# Designing a minibinder for a bacterial protein-tyrosine-phosphatase

Target protein-tyrosine-phosphatase: MRGTDARKSGGRASGSATDLRSIVFVCWGNICRSPMAERVAEKLAADREMEDLVFTSAATSREEIGAPIDDRAVAVLRRHGYRTGGHAAHQVTRSEIEDAELVLAMEDIHLRKMLAIAPGADNLRLLTDFDPDAAPGSGIDDPWYGPGSGFERTLASIEGAIPGLLAHLDHHA

Starting binder: VEYYYYYYYYYYYYYGGEGDEARRRFRFLIRMDRLIQQLAKASPSERLKILAQMIRVIVVYLEQ

The two are predicted to dock like this:
């Protein structure tokens, strides 16, 4: 469906695609951390009636291109009330980085990979930069290697950071 | 222990410049092991899907 859905535009004034603010979450494979962050941000922004934001996610690698969200991430997202369908992993492009208002990495290595793709980018941040309770520079560890229980901790870390991200985006609207 | 080993290996190769290829190989081996375990538990109707997925994983790995 397009952003021209009459139901969505009926209660709000500005429905133009050119008014939308792109926020991109990036991790290694785009099947665990970054799609989880995307879906948490989507829901929490909607709860706050922040309708000018578009959340997407991408990978630094090509390993998972085309893949859906990891089943373990789907399970934890579903248990906590987040949308889980409609995902196909893709590798982040230079234009995606340059066109976004903000690109959120899960770890420092993702930042370095993205700077290699878009050397002049000044819109790259760690997602945990927005979590007041996170240690500086800590990032969010890759849960892919561990058991499914680790995905609860990953979700909690994301949920700890997204409110601060949204507050930041609201202040700079 | 298992998490410690993975984080140590992952961290070491990340910052060593060779980490991307080592990471790709390590993830490929783990993914294949997980698919083999799924295949062992699968019903006959599920086996073809898992085998197709294994082939796709191999093809993607070899092309990168």

All structures and effects here were computed, and none was confirmed by experiment.

## Design 1: R23→K/R27→Y

The predicted effect of R23→K/R27→Y was negative. Both arginines, on binder helix 2, had rested against target W28. R27 had also met the target's W144 and Y145 and formed salt bridges with its E63, E64 and D142. The variant could not be placed reliably, perhaps because tyrosine lacks the charge for those bridges, though either replacement could have been responsible.

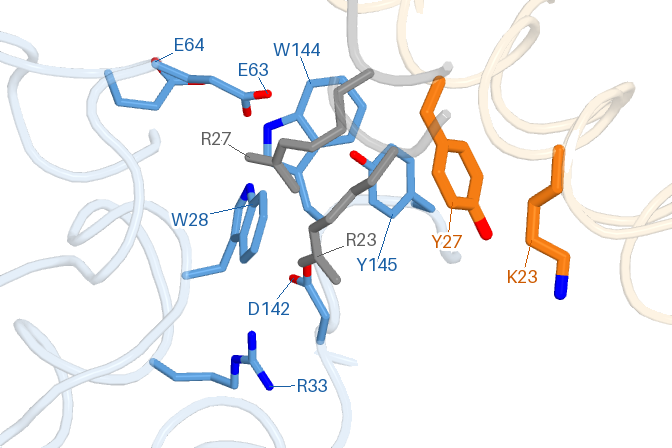
R23→K/R27→Y near target W28, E63, E64, D142, W144 and Y145, with old side chains gray, new ones orange and target residues blue. These views use one predicted model apiece and draw its polar contacts as dashes; the text follows the consensus of the predictions, so the two can differ.

## Design 2: Y6→F

Y6→F made essentially no predicted difference. The helix 1 tyrosine had only grazed target Y145, and phenylalanine made no lasting contact, so there seemed little to lose.

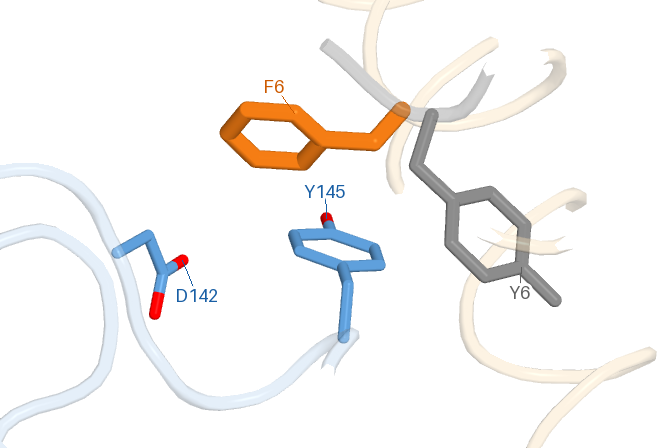
Y6→F beside target D142 and Y145.

## Design 3: Y3→W/I30→R

Together, Y3→W/I30→R had a negative predicted effect. Binder Y3 had lain against target G146 and P147, and I30 against W144 and Y145. No dependable binding arrangement emerged afterward. A bulkier ring or a long, charged side chain may have fitted this target loop poorly.

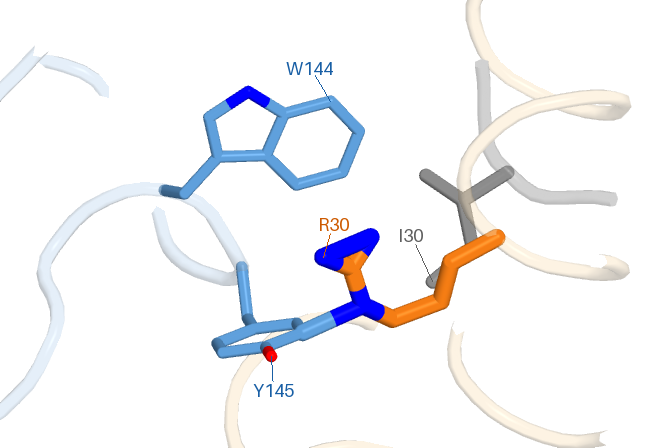
I30→R beside target W144 and Y145.

## Design 4: R34→N

For R34→N, the prediction was negative. Despite lying near the positive charge of target R72, binder R34 had hydrogen-bonded to the backbone of W144 and Y145. Asparagine left the binder's placement uncertain, plausibly because it was too short to reach that backbone.

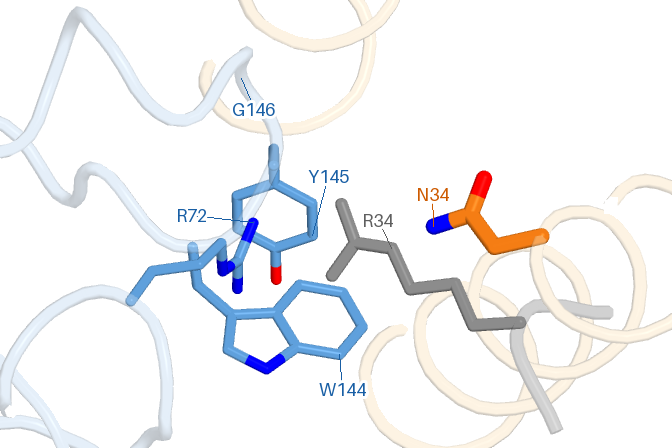
R34→N near target R72, W144 and Y145.

## Design 5: Y13→K/I30→V

The predicted effect of Y13→K/I30→V was positive, making this the running best. The smaller valine kept the contact with target W144 and Y145, while position 13 had no steady partner before or after. The binder shifted, bringing its Y5 against target Y145 and its Y9 against D141, with a hydrogen bond to the D142 backbone. Those gains may explain the result, but neither replacement was tested alone.

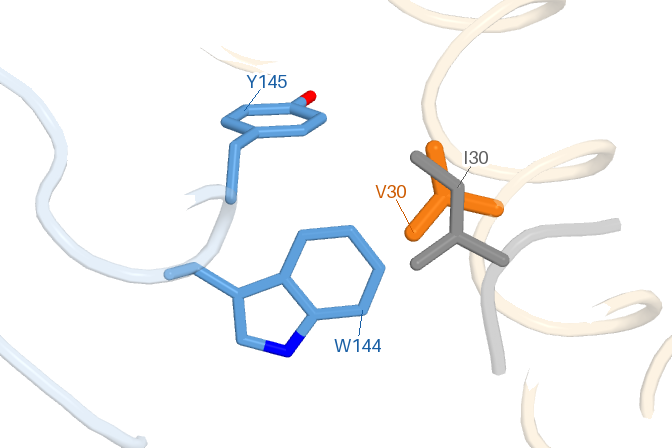
I30→V beside target W144 and Y145.

## Design 6: V1→I/Y9→N/E63→W

V1→I/Y9→N/E63→W came out neutral and was not kept. Binder position 1 stayed out of the interface, and N9 preserved the tyrosine's contacts with target D141 and D142. Binder E63's salt bridge to target R62 disappeared, along with some helix 2 contacts. New ones, from binder Y4 to target Y145 and binder Y5 to target D141, may have compensated.

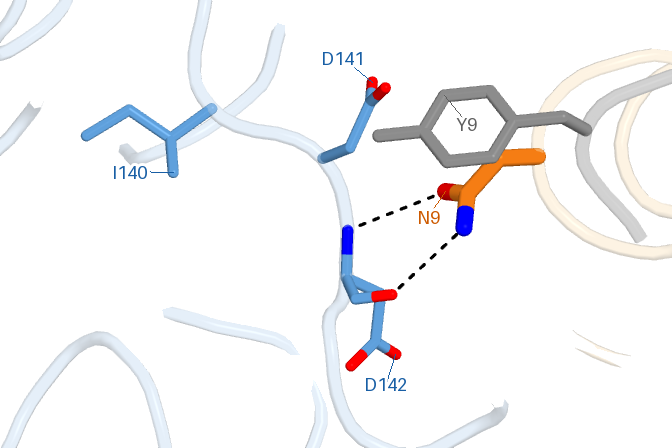
Y9→N beside target D141 and D142.

## Design 7: Q64→D

Q64→D left the prediction about level and was set aside. The binder's last residue went from brushing target R62 to forming a salt bridge with it, but a charge pair at the chain's tip apparently added little.

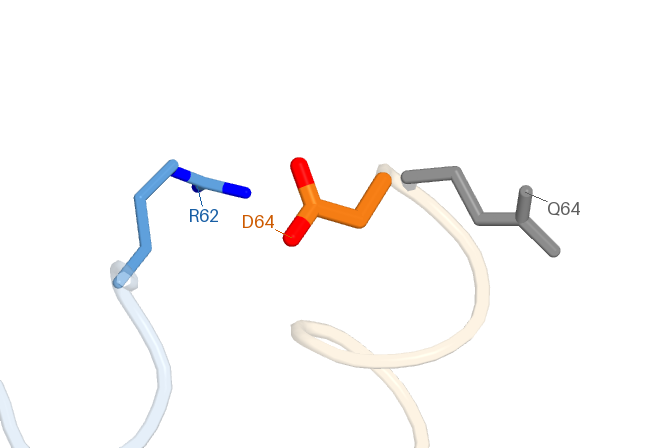
Q64→D beside target R62.

## Design 8: Y9→A/R23→I/V30→L

A strongly negative predicted effect followed Y9→A/R23→I/V30→L. Binder Y9 had hydrogen-bonded to the target's D142 backbone, R23 had paired with target E107, and V30 had nestled against W144 and Y145. The variant found no convincing placement. Lost polar contacts, crowding by leucine, or both could have been the cause.

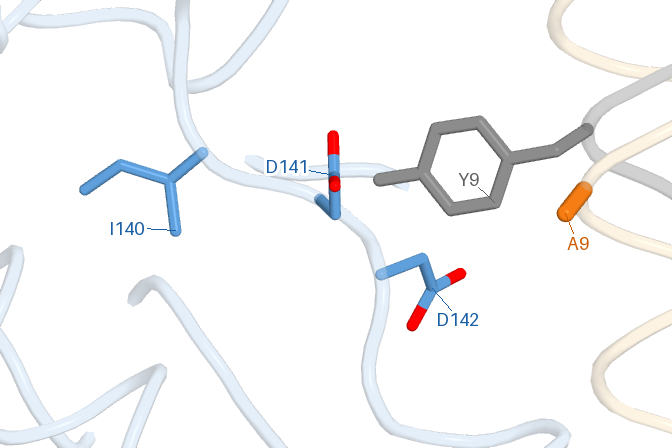
Y9→A near target D141 and D142, with the variant overlaid on the earlier pose.

## Design 9: R31→L

R31→L had a positive predicted effect and joined the running best. On helix 2, arginine had bridged to target E64 and touched W144, whereas leucine lay against target E63 and W144. A compact hydrophobic group seemingly suited the tryptophan's surroundings, even though binder D20 and R27 also lost salt bridges.

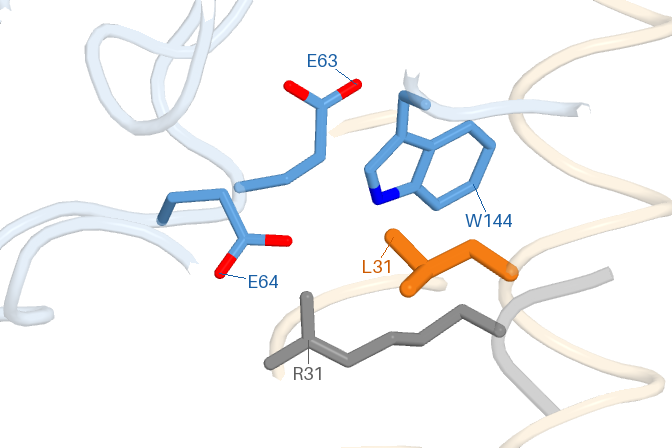
R31→L among target E63, E64 and W144.

## Design 10: Y5→H/R56→K

With Y5→H/R56→K, the predicted effect was strongly negative. Histidine only skimmed target Y145, where tyrosine had sat snugly, and lysine lost R56's faint contacts from helix 3 to target R62, E63 and I65. Binder Y9's bond to the target D142 backbone also vanished, as did D20's bridge to target R112. Weaker aromatic packing may have contributed.

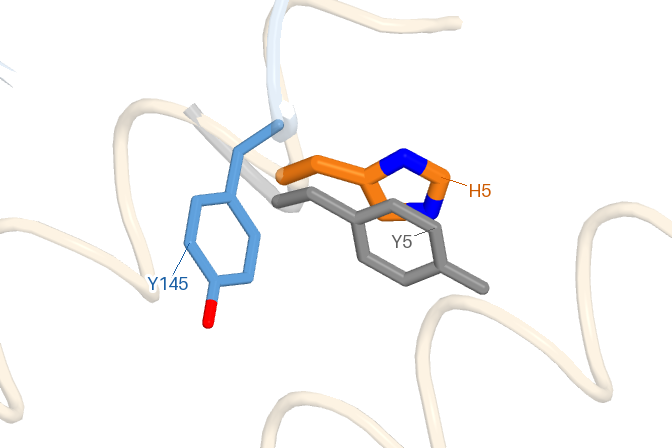
Y5→H beside target Y145.

## Design 11: G17→K/V60→I/Q64→D

The prediction for G17→K/V60→I/Q64→D was positive, and all three were carried forward. Binder position 17 still had no stable contact, I60 leaned on target R62 and E63 as valine had, and D64 paired with R62. Since Q64→D alone had been neutral earlier, fuller packing by isoleucine or lysine's greater helix preference may have helped.

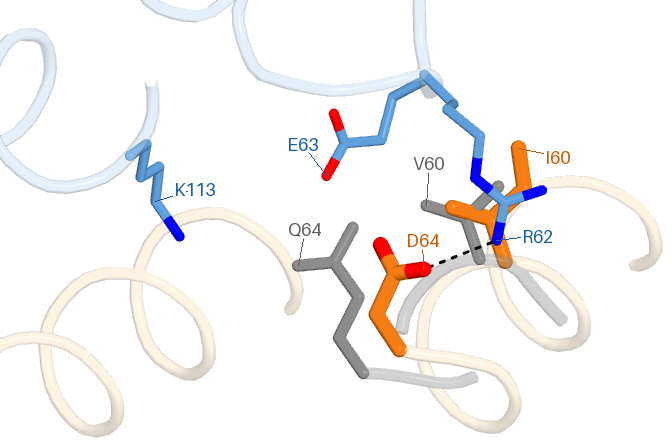
V60→I/Q64→D near target R62 and E63.

## Design 12: V30→I/R34→M/E63→S

V30→I/R34→M/E63→S produced a large negative predicted effect, with no trustworthy placement. Methionine could not supply R34's hydrogen bonds to the target W144 and Y145 backbone, and serine lacked the charge to pair with target R62. Isoleucine also restored bulk where V30 had met those aromatic residues. Any of these could have mattered.

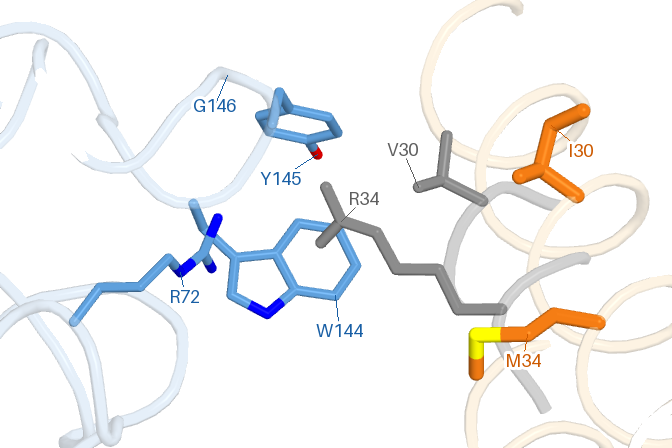
V30→I/R34→M near target R72, W144 and Y145, overlaid on the earlier pose.

## Design 13: R23→H/R27→H/R56→V

The predicted effect of R23→H/R27→H/R56→V was sharply negative. Binder R23 and R27 had paired with target E107 and D142 respectively, and R56 had hydrogen-bonded to the backbone of target R62 and E63. No clear binding mode remained. Shorter, mostly uncharged histidines and a nonpolar valine probably could not sustain those interactions.

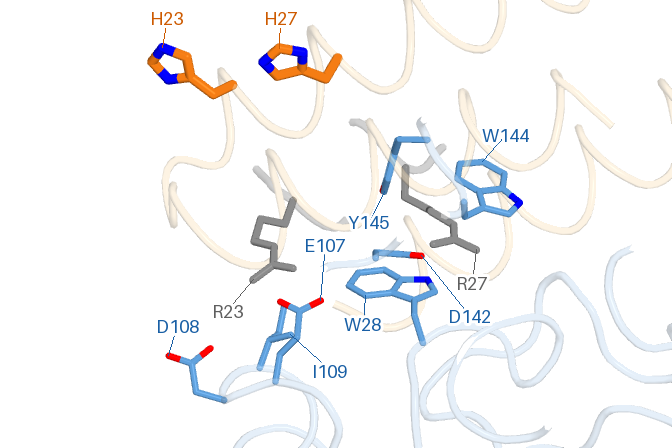
R23→H/R27→H near target W28, E107 and D142, overlaid on the earlier pose.

## Design 14: R34→Y

On its own, R34→Y had a strongly negative predicted effect. The binder adopted a different pose, with Y34 against target P132, P163, G164 and A167. Tyrosine apparently could not reproduce arginine's hold on the W144 and Y145 backbone.

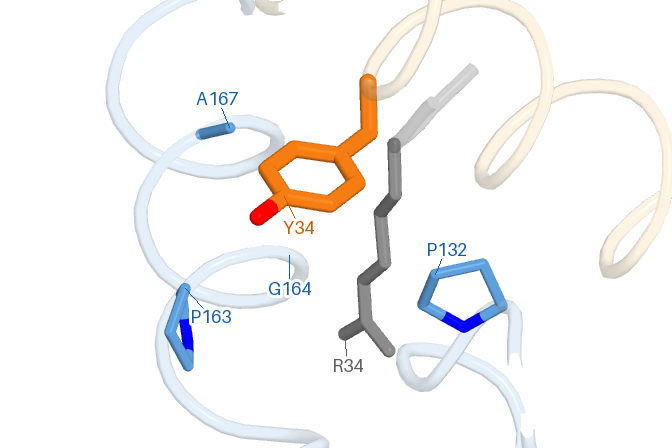
R34→Y near target P132, P163, G164 and A167, with the old binder overlaid on the new pose.

## Design 15: R24→F/R34→M/E63→W

R24→F/R34→M/E63→W was strongly negative in the prediction. Binder R24 had lain against target W28, R34 had bonded to the W144 and Y145 backbone, and binder E63 had paired with target R62. The new complex was too uncertain to interpret. Losing R34 was a likely contributor, given how its single replacements had fared.

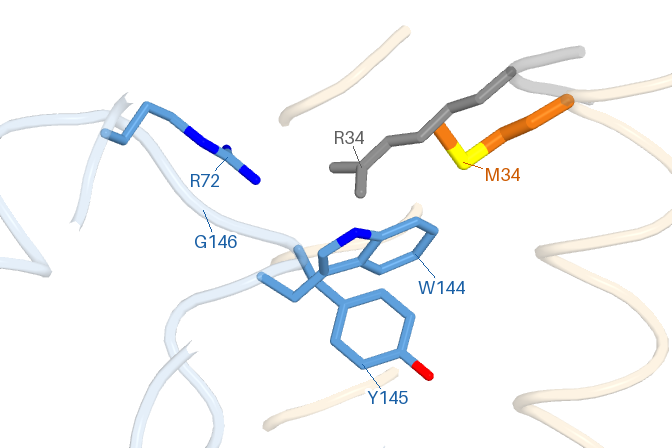
R34→M near target R72, W144 and Y145.

## Design 16: Y14→Q

Y14→Q had a strongly positive predicted effect and gave a new running best. The helix 1 tyrosine had hydrogen-bonded to target D141, while glutamine had no steady partner, so local contacts did not explain the gain. Elsewhere, binder E2 settled against target G146 and P147, and binder Y6 bonded to the D142 backbone. Removing the ring may have let the helix seat better.

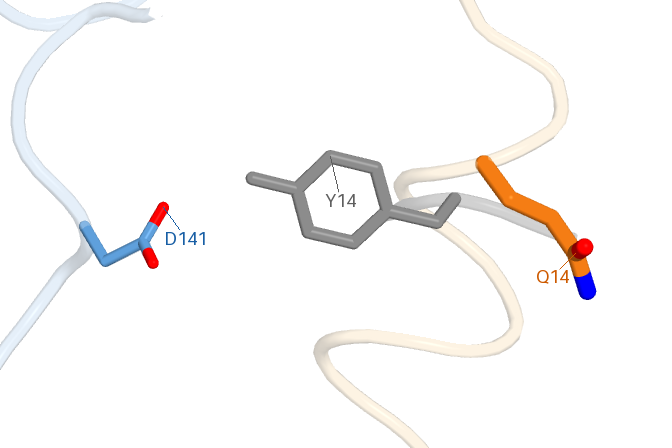
Y14→Q beside target D141.

## Design 17: G16→E

The predicted effect of G16→E was negative. Glycine, in a binder loop, had lightly touched target D108 and R112. Glutamate sat near target E107 and D141, which probably repelled it. Helix 1 contacts also rearranged, with binder Y5 taking E2's place against target G146 and P147.

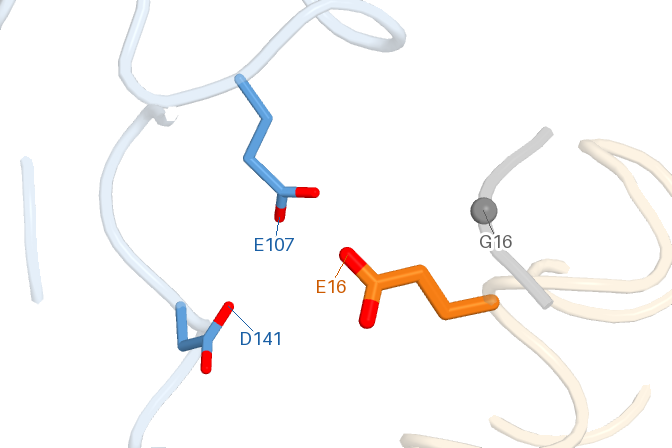
G16→E near target E107 and D141, with the old binder overlaid on the new pose.

## Design 18: F26→L/Q53→A/Y61→F

F26→L/Q53→A/Y61→F had a neutral predicted effect and was not retained. Leucine maintained phenylalanine's contact with target Y145, alanine lost only a glancing touch of target E63, and binder position 61 stayed off the interface. Binder E2 and Y5 lost contacts without evident cost.

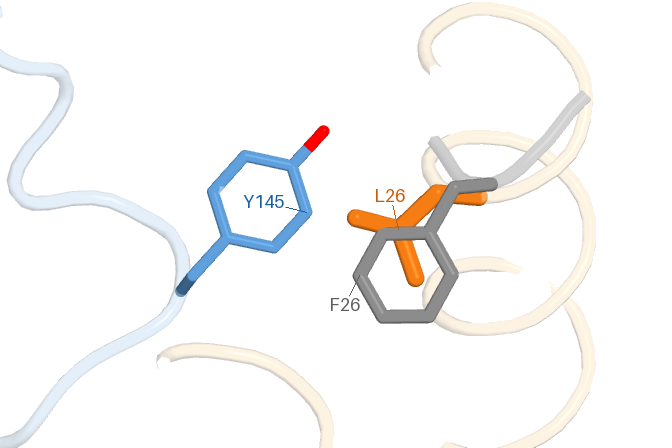
F26→L beside target Y145.

## The overall best

Design 16 finished on top, carrying Y13→K/Y14→Q/G17→K/I30→V/R31→L/V60→I/Q64→D. Its interface was confidently modelled, and the predicted effect relative to the start was strongly positive.

Final binder: VEYYYYYYYYYYKQYGKEGDEARRRFRFLVLMDRLIQQLAKASPSERLKILAQMIRVIVIYLED

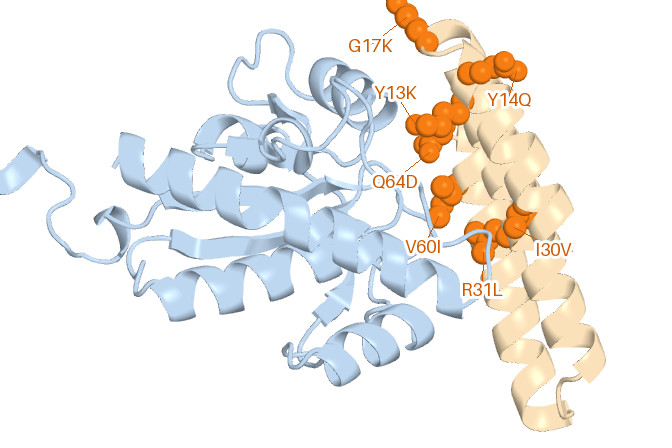
The final complex, with the target pale blue, the binder pale orange and side chains that differ from the start as orange spheres.

## What this target wants

The predictions favored a helix 2 built around target W144 and Y145: arginine at binder position 34 to reach their backbone, compact hydrophobic residues such as V30 and L31 beside them, and R27 lying against both while pairing with target D142. Binder R23 and D20 matched the charges of target E107 and R112.

On helix 1, the favored design set Y5, Y6 and Y9 against target Y145, paired K13 with target E107 and D141, and had glutamine rather than tyrosine at 14. At the binder's other end, hydrophobic I60 and acidic E63 and D64 met target R62, though those salt bridges seemed less important.

The predictions disfavored every replacement tried for binder R34, as well as glutamate at 16 near the target's acidic residues. They also went against combinations that removed R23 and R27, put histidine at 5 or enlarged position 30, although those replacements were never tested singly.